A methionine flanked by two prolines sits on a loop at one side of this target's binding site, with strands and an acidic loop making up much of the rest. The target is a VOC family protein from Maritimibacter sp., and the binder is an antibody Fv.

Target: MTTQPLVVWTELPVRDVASAAAFYDAVLGTKTTVDTSGPMPMANIGDMIDGVGCSLFEGTPGAATLAHFAVPALEAATERLTAAGGTVEGDAIEIPVGRFVYAADPDGNRIGLFEAKQAA

Starting binder: VH: EVQLVESGGGLVQPGGSLRLSCAASGFTFSDSDMHWVRQAPGKGLEWVAYILTFSGKTDYADSVKGRFTISADTSKNTAYLQMNSLRAEDTAVYYCSRLFYFGYSPIVFAYWGQGTLVTVSS VL: DIQMTQSPSSLSASVGDRVTITCRASQAIINYLAWYQQKPGKAPKLLIYAADRLASGVPSRFSGSGSGTDFTLTISSLQPEDFATYYCQSYFSGYTFGQGTKVEIK

Here is the predicted structure of the unmutated complex.
Amino acid sequence: MTTQPLVVWTELPVRDVASAAAFYDAVLGTKTTVDTSGPMPMANIGDMIDGVGCSLFEGTPGAATLAHFAVPALEAATERLTAAGGTVEGDAIEIPVGRFVYAADPDGNRIGLFEAKQAA
Amino acid sequence: EVQLVESGGGLVQPGGSLRLSCAASGFTFSDSDMHWVRQAPGKGLEWVAYILTFSGKTDYADSVKGRFTISADTSKNTAYLQMNSLRAEDTAVYYCSRLFYFGYSPIVFAYWGQGTLVTVSS
Amino acid sequence: DIQMTQSPSSLSASVGDRVTITCRASQAIINYLAWYQQKPGKAPKLLIYAADRLASGVPSRFSGSGSGTDFTLTISSLQPEDFATYYCQSYFSGYTFGQGTKVEIK
Repeated sequence: MTTQPLVVWTELPVRDVASAAAFYDAVLGTKTTVDTSGPMPMANIGDMIDGVGCSLFEGTPGAATLAHFAVPALEAATERLTAAGGTVEGDAIEIPVGRFVYAADPDGNRIGLFEAKQAA
Repeated sequence: EVQLVESGGGLVQPGGSLRLSCAASGFTFSDSDMHWVRQAPGKGLEWVAYILTFSGKTDYADSVKGRFTISADTSKNTAYLQMNSLRAEDTAVYYCSRLFYFGYSPIVFAYWGQGTLVTVSS
Repeated sequence: DIQMTQSPSSLSASVGDRVTITCRASQAIINYLAWYQQKPGKAPKLLIYAADRLASGVPSRFSGSGSGTDFTLTISSLQPEDFATYYCQSYFSGYTFGQGTKVEIK
């Protein structure tokens, strides 16, 4: 029997994705592919695509890691977030494994709220 | 590398129909978004429609609702725009485009085809 | 829907000039704004994302600034290849483009 992790994914802003990927590979003993096919480089540490992983993207060095929290019902969670002084940042985004929204807590930390797709 | 190639443009009379195709490669088409963006001669860019290939969800600009239908065939890695009841104001270059996801947010139209011209004229 | 208003609609400038283009959103969009460059007969090319981040391969003379409702694209020293039309685009809710700003070289 498995339980859903509270944090389901993370995003980490770095100055340079290739340098950061090399650093984390050295520290963690992983092998990371940097994707340069788009307008900016990005990578998932250790090429992890499932479980609780970490995406590297170009952002403000030293900014907080963005955690995506699992919620059973996205709209209800965003209503509670707003009532508690948080801010929802844009529309819900649909992806193959579910849907999520970016938000900010009252201190301005960016977070994600993720609702997993119901298993068929 | 991501490649998008539009086809199916041409000259059509008002009230006519045309189907545009967008052949895609270089990414997992079945887990993606596909958009159509058009540009009338000498005018700006206008978003037209999207489809999410993994769910079949679609949406349309108000200017084309009820007349245009976006679809996708994942076995052919191809998106389509079926355009019915065409009007002179639909004359434009039609681009297919795909978003680049920043983090997990779809953010920007980073991938564009070459465009295909649709002319609606008597 | 979010409305995006660019200013000016067109401008003429000399090589070496500093050029500033503005974009105003009808509601706050945080920093969910992109800038595109389009040359005649070509598809648009992404220049700036997240209001102030340069896309790969974009020259450093391009910069973006702003947040909320008011955004600016700046070309610090205009080059002959910068003759183009520039569009802002909101991706906060929907995908709304500004009407464009045509930059002509004197």

Residues are numbered sequentially along each chain, not by an antibody scheme. Every structure and outcome here is a computed prediction, and no affinity has been measured.

Heavy-chain I107, in CDR-H3, has no steady contact with the target. Is I107R worth making? Probably, yes: a gain in binding is predicted. The arginine lies against the target's I93, and the neighboring loop backbone gains hydrogen bonds to the target's E11 and Y102. The longer side chain may help seat the loop. We keep it.

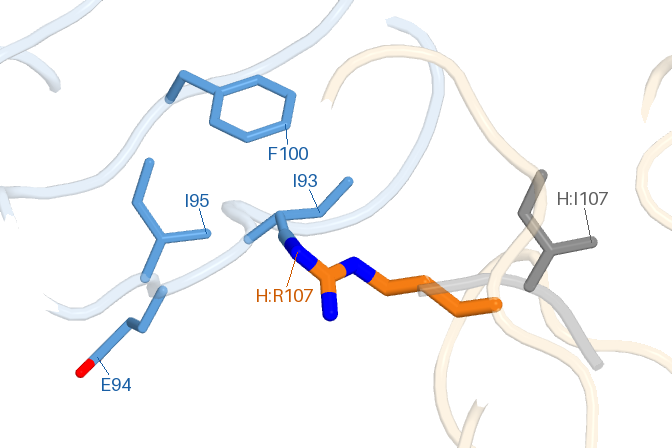
Heavy-chain I107R near the target's I93, E94 and I95, with the old side chain gray, the new one orange and the target blue. Here and below, any dashes link polar atoms that lie close in one sampled model; the text follows the consensus of the predictions, so the two can differ.

Heavy-chain Y104 now touches the target's E11, F57, L66, Y102 and R110, hydrogen bonding to R110 and, through its backbone, to E11 and Y102. What does Y104L do to binding? A large reduction is predicted, and the variant cannot be placed on the target with confidence. As it stands, the loop seems to rely on the tyrosine.

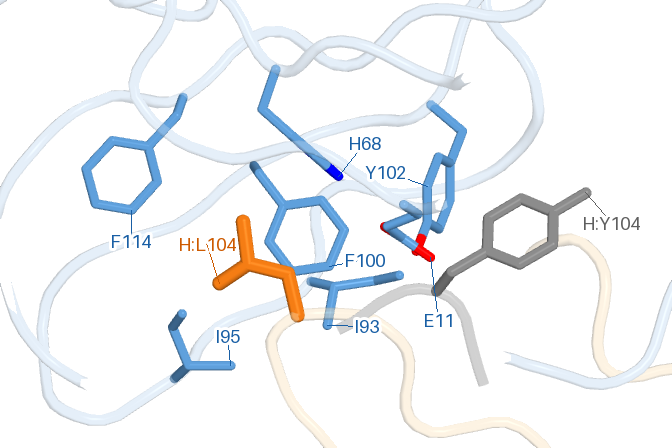
Heavy-chain Y104L laid onto the earlier pose, near the target's E11, H68 and Y102.

Light-chain I30, in CDR-L1, rests against the target's E89. Is there any penalty for I30L? None is predicted, and no bonus either. Leucine makes the same contact, so branching seems unimportant here. Isoleucine stays.

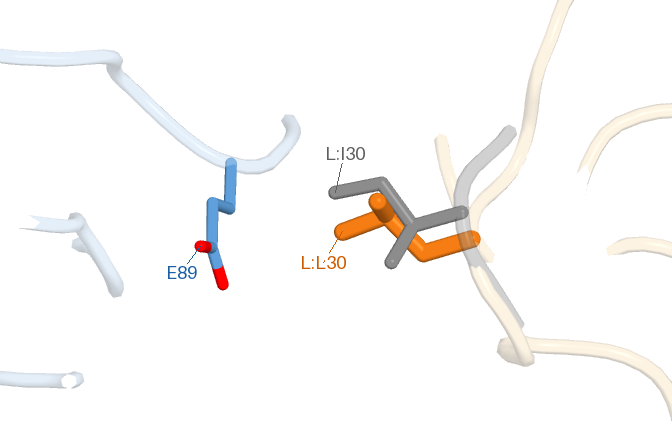
Light-chain I30L beside the target's E89.

Heavy-chain A110 touches the target's P39, and light-chain S56 hydrogen bonds to that proline's backbone. With heavy-chain A110L and light-chain S56Q, would the binder lose grip? Yes, its modelled grip loosens. The glutamine adds hydrogen bonds to the target's T36 and G38, but the leucine shifts to G38, and heavy-chain F100 loses the target's M40. Extra bulk may unsettle this loop, though we cannot blame either mutation alone.

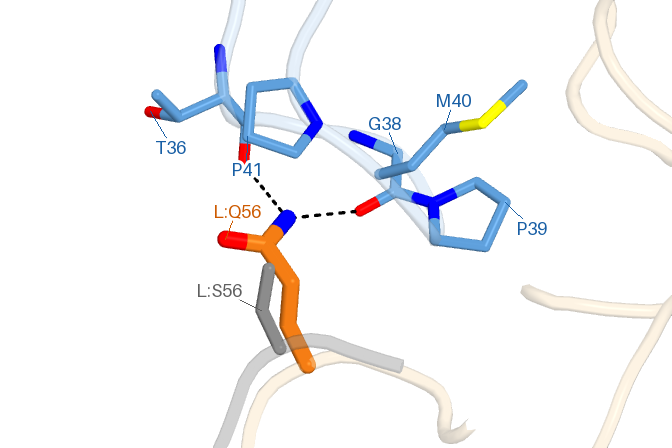
Light-chain S56Q along the target's T36, G38, P39, M40 and P41.

Heavy-chain G103 makes a backbone hydrogen bond to the target's Y102. Is G103P worth trying? Probably so, since binding is predicted to rise. Proline gives up that bond and only grazes the target's M42 and S55, while heavy-chain Y101 gains the target's P96 and heavy-chain Y104 reaches W9 and H68. The benefit plausibly comes from restraining the loop's shape. The proline joins the best design so far.

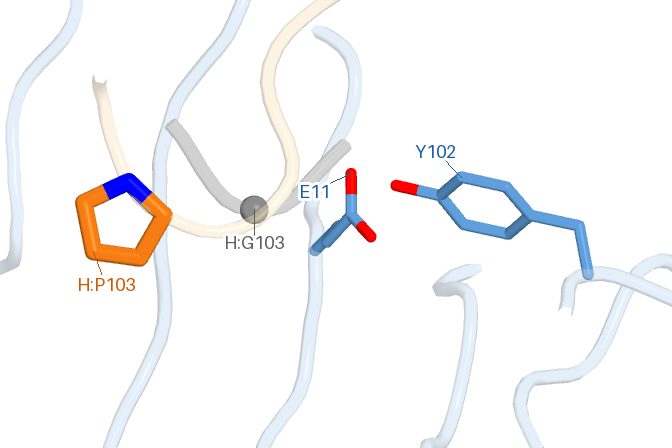
Heavy-chain G103P near the target's E11 and Y102.

Heavy-chain F100 covers the target's G38, P39, M40 and M42, and heavy-chain S105 touches M42. What comes of F100R with S105N? Predicted binding drops steeply. The arginine retains only the methionines, and the asparagine moves to the target's I93. A charge probably suits this greasy patch less well than a ring, but the two mutations are not separated.

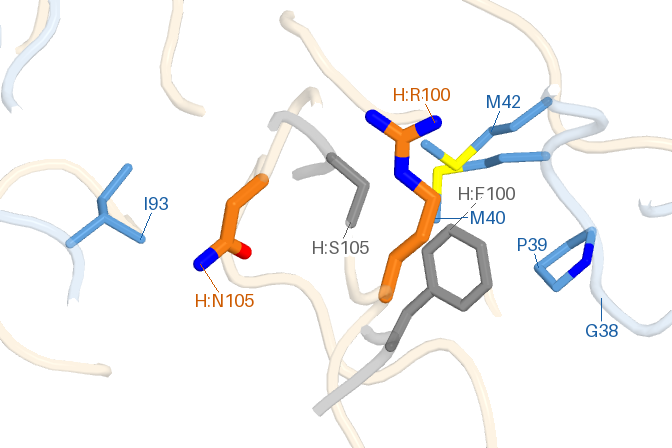
Heavy-chain F100R and S105N with the target's G38, P39, M40, M42 and I93.

Heavy-chain Y104 now contacts the target's W9, E11, H68, F100 and Y102, while light-chain Y49, in the framework, touches M40. Is there a penalty for heavy-chain Y104L with light-chain Y49L? None; the prediction is a bonus. Light-chain L49 keeps M40, and heavy-chain L104 settles against the target's L66, Y102 and R110, preserving the backbone bond to Y102. Heavy-chain F102 also gains the target's M40 and F57. Leucine at 104 may be accommodated this time because of the neighboring proline, the light-chain mutation, or both. Both leucines go forward.

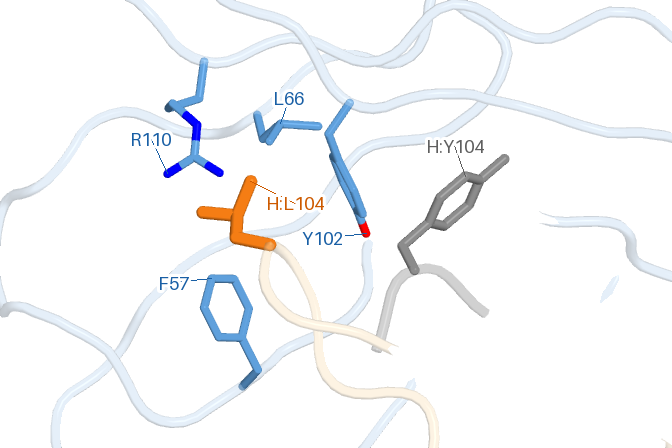
Heavy-chain Y104L, with the old binder laid onto the new pose, among the target's F57, L66, Y102 and R110.

Light-chain S93, in CDR-L3, hydrogen bonds to the target's D91. Would S93V loosen the grip? No, the computed grip stays about the same. Valine trades the bond for packing against the target's G90 and D91, apparently an even exchange. We retain serine.

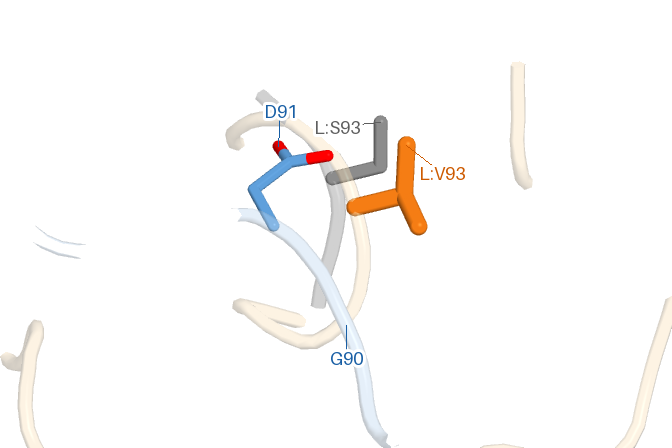
Light-chain S93V beside the target's G90 and D91.

Heavy-chain S105 now has no lasting contact, and light-chain F92 lies on the target's E89 and G90. Are heavy-chain S105G and light-chain F92Y worth making together? Probably not; binding is predicted to fall sharply. The tyrosine adds hydrogen bonds to the backbone of the target's G90 and D91, but the glycine scarcely touches the target. Heavy-chain F102 loses the target's M40, and heavy-chain P103 loses M42 and F57, suggesting that this version of CDR-H3 slips.

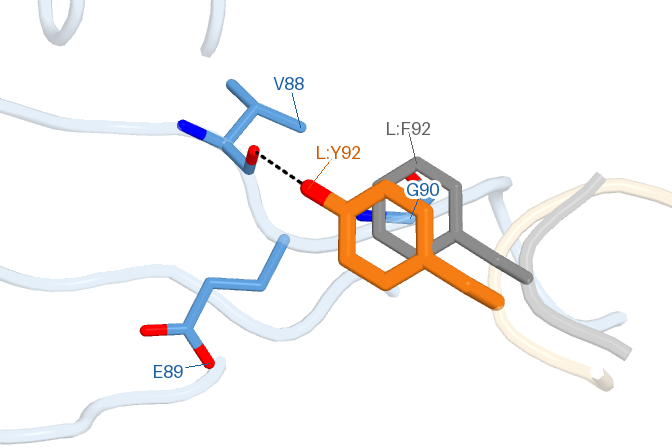
Light-chain F92Y near the target's V88, E89 and G90.

Heavy-chain F102 sits on the target's M40, M42 and F57, and heavy-chain P106 on its I93 and Y102. What if we repeat heavy-chain S105G and light-chain F92Y, adding heavy-chain F102Y and P106G? An improvement is predicted. Heavy-chain Y102 keeps the ring's contacts and hydrogen bonds to the backbone of the target's E58, while light-chain Y92 bonds backbone to backbone with D91. The glycines contribute little contact, but heavy-chain L104 gains the target's F57. The added pair reverses the outcome, perhaps through the new hydroxyl, a freer turn, or both. All four mutations enter the best design so far.

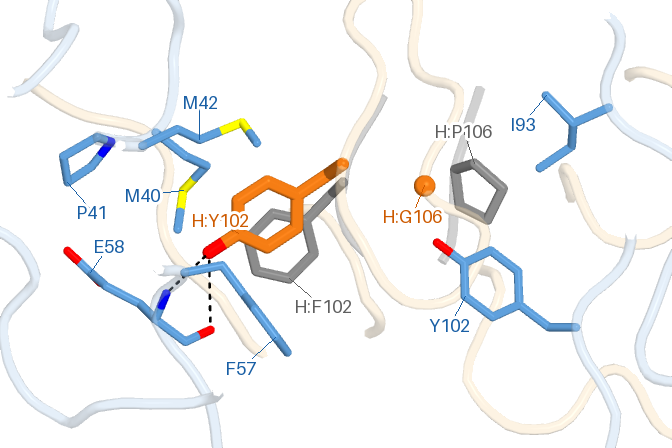
Heavy-chain F102Y and P106G with the target's M40, M42, F57, E58, I93 and Y102.

Light-chain L49 leans on the target's M40. Does L49I carry a penalty? Neither a penalty nor a bonus is expected. Isoleucine also reaches M40, so either hydrophobic shape seems adequate. Leucine remains.

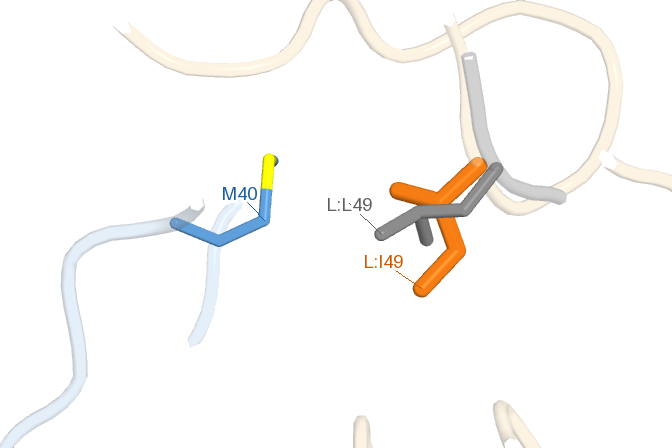
Light-chain L49I against the target's M40.

Heavy-chain F54, in CDR-H2, spans the target's E94, I95 and P96, while light-chain Y92 touches E89 and G90 and bonds to D91. Would heavy-chain F54L with light-chain Y92R weaken the hold? Yes, the modelled hold is far weaker. The leucine keeps only P96, and the arginine exchanges the tyrosine's contacts for a hydrogen bond to the backbone of the target's V88. Losing either broad ring could be responsible.

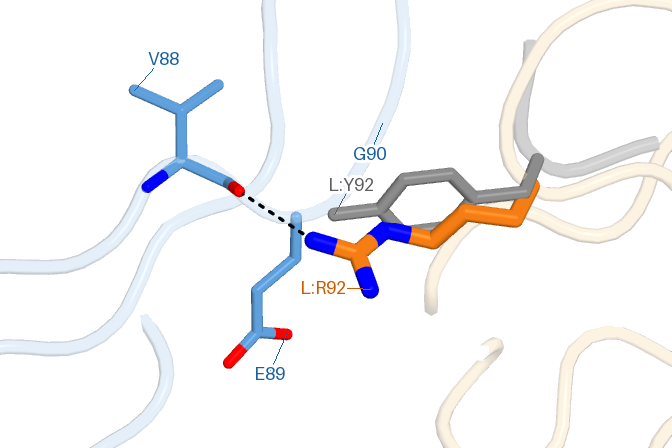
Light-chain Y92R near the target's V88, E89 and G90.

Light-chain Y32 packs against the target's E89 and hydrogen bonds to its backbone. Is Y32F worthwhile? Not for binding, where no real change is expected. The ring still meets E89, which suggests the hydroxyl adds little. We stay with tyrosine.

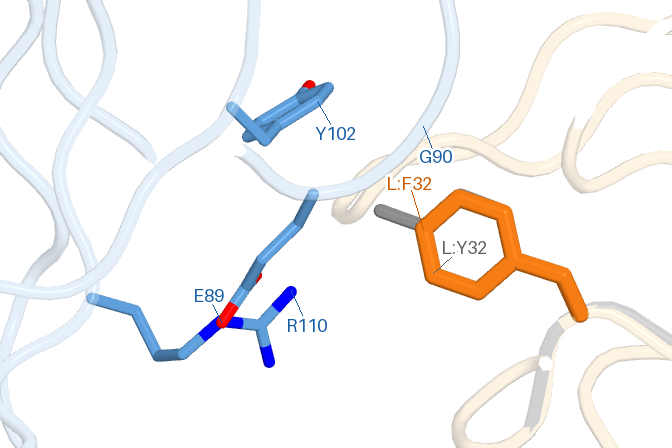
Light-chain Y32F with the target's E89, G90, Y102 and R110.

Heavy-chain Y102 engages the target's M40, M42, F57 and E58, and light-chain R53 touches its G59. How do heavy-chain Y102I and light-chain R53T fare? A large reduction in binding is predicted. Each new side chain reaches only M40. Isoleucine probably cannot span the patch as a ring does, although shortening the arginine may also contribute.

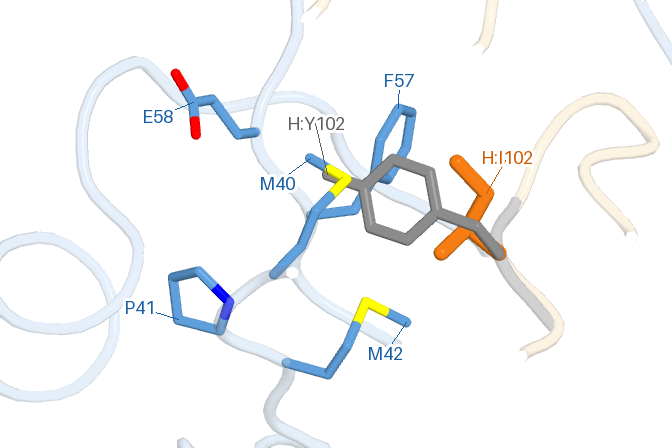
Heavy-chain Y102I near the target's M40, M42, F57 and E58.

Heavy-chain P103 by now nestles against the target's E11, M42 and F57. Is there a cost to P103V? Yes, a penalty is predicted. Valine keeps E11 and F57 but loses M42. Like glycine, it lacks the ring that restrains the backbone, which may explain why proline is preferred to both.

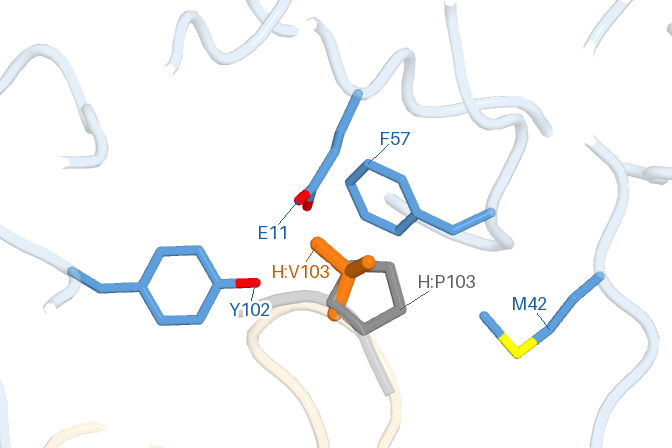
Heavy-chain P103V among the target's E11, M42, F57 and Y102.

The best design overall carries heavy-chain F102Y, G103P, Y104L, S105G, P106G and I107R, with light-chain Y49L and F92Y. It is predicted to bind far better than the start, with a confidently modelled interface.

Final binder: VH: EVQLVESGGGLVQPGGSLRLSCAASGFTFSDSDMHWVRQAPGKGLEWVAYILTFSGKTDYADSVKGRFTISADTSKNTAYLQMNSLRAEDTAVYYCSRLFYYPLGGRVFAYWGQGTLVTVSS VL: DIQMTQSPSSLSASVGDRVTITCRASQAIINYLAWYQQKPGKAPKLLILAADRLASGVPSRFSGSGSGTDFTLTISSLQPEDFATYYCQSYYSGYTFGQGTKVEIK

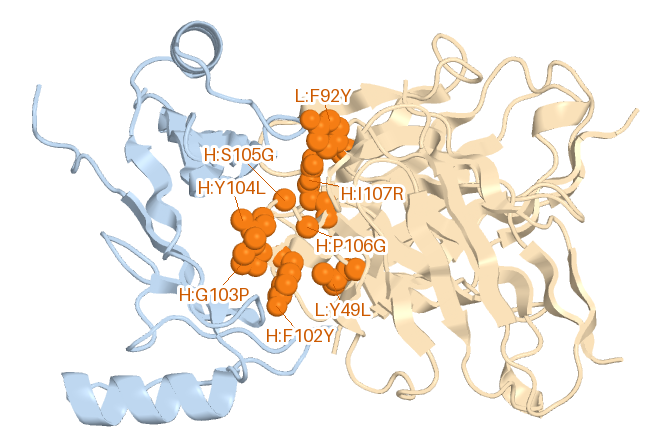
The whole final complex, with the target pale blue, the binder pale orange and the mutated side chains as orange spheres.

So what does this target want? The predictions favor a largely hydrophobic CDR-H3 over the target's P39, M40, M42 and F57: aromatic rings at heavy-chain 100 and 102, proline at 103, and, in that setting, leucine at 104 against the target's Y102 and R110. They also favor arginine at heavy-chain 107, beside the target's I93. At the edges, the favored design has rings at heavy-chain 54, over the target's E94 to P96, and at light-chain 92, over E89 and G90. Conservative swaps are tolerated at light-chain 30, 32 and 49, as is valine at 93.

The predictions discourage replacing the rings at heavy-chain 54, 100 and 102 or light-chain 92 with smaller or charged side chains, and crowding the target's P39, though all of these warnings come from paired mutations. Above all, they favor treating CDR-H3 as a unit: heavy-chain Y104L and S105G each appear in both a predicted loss and a predicted gain, depending on their company.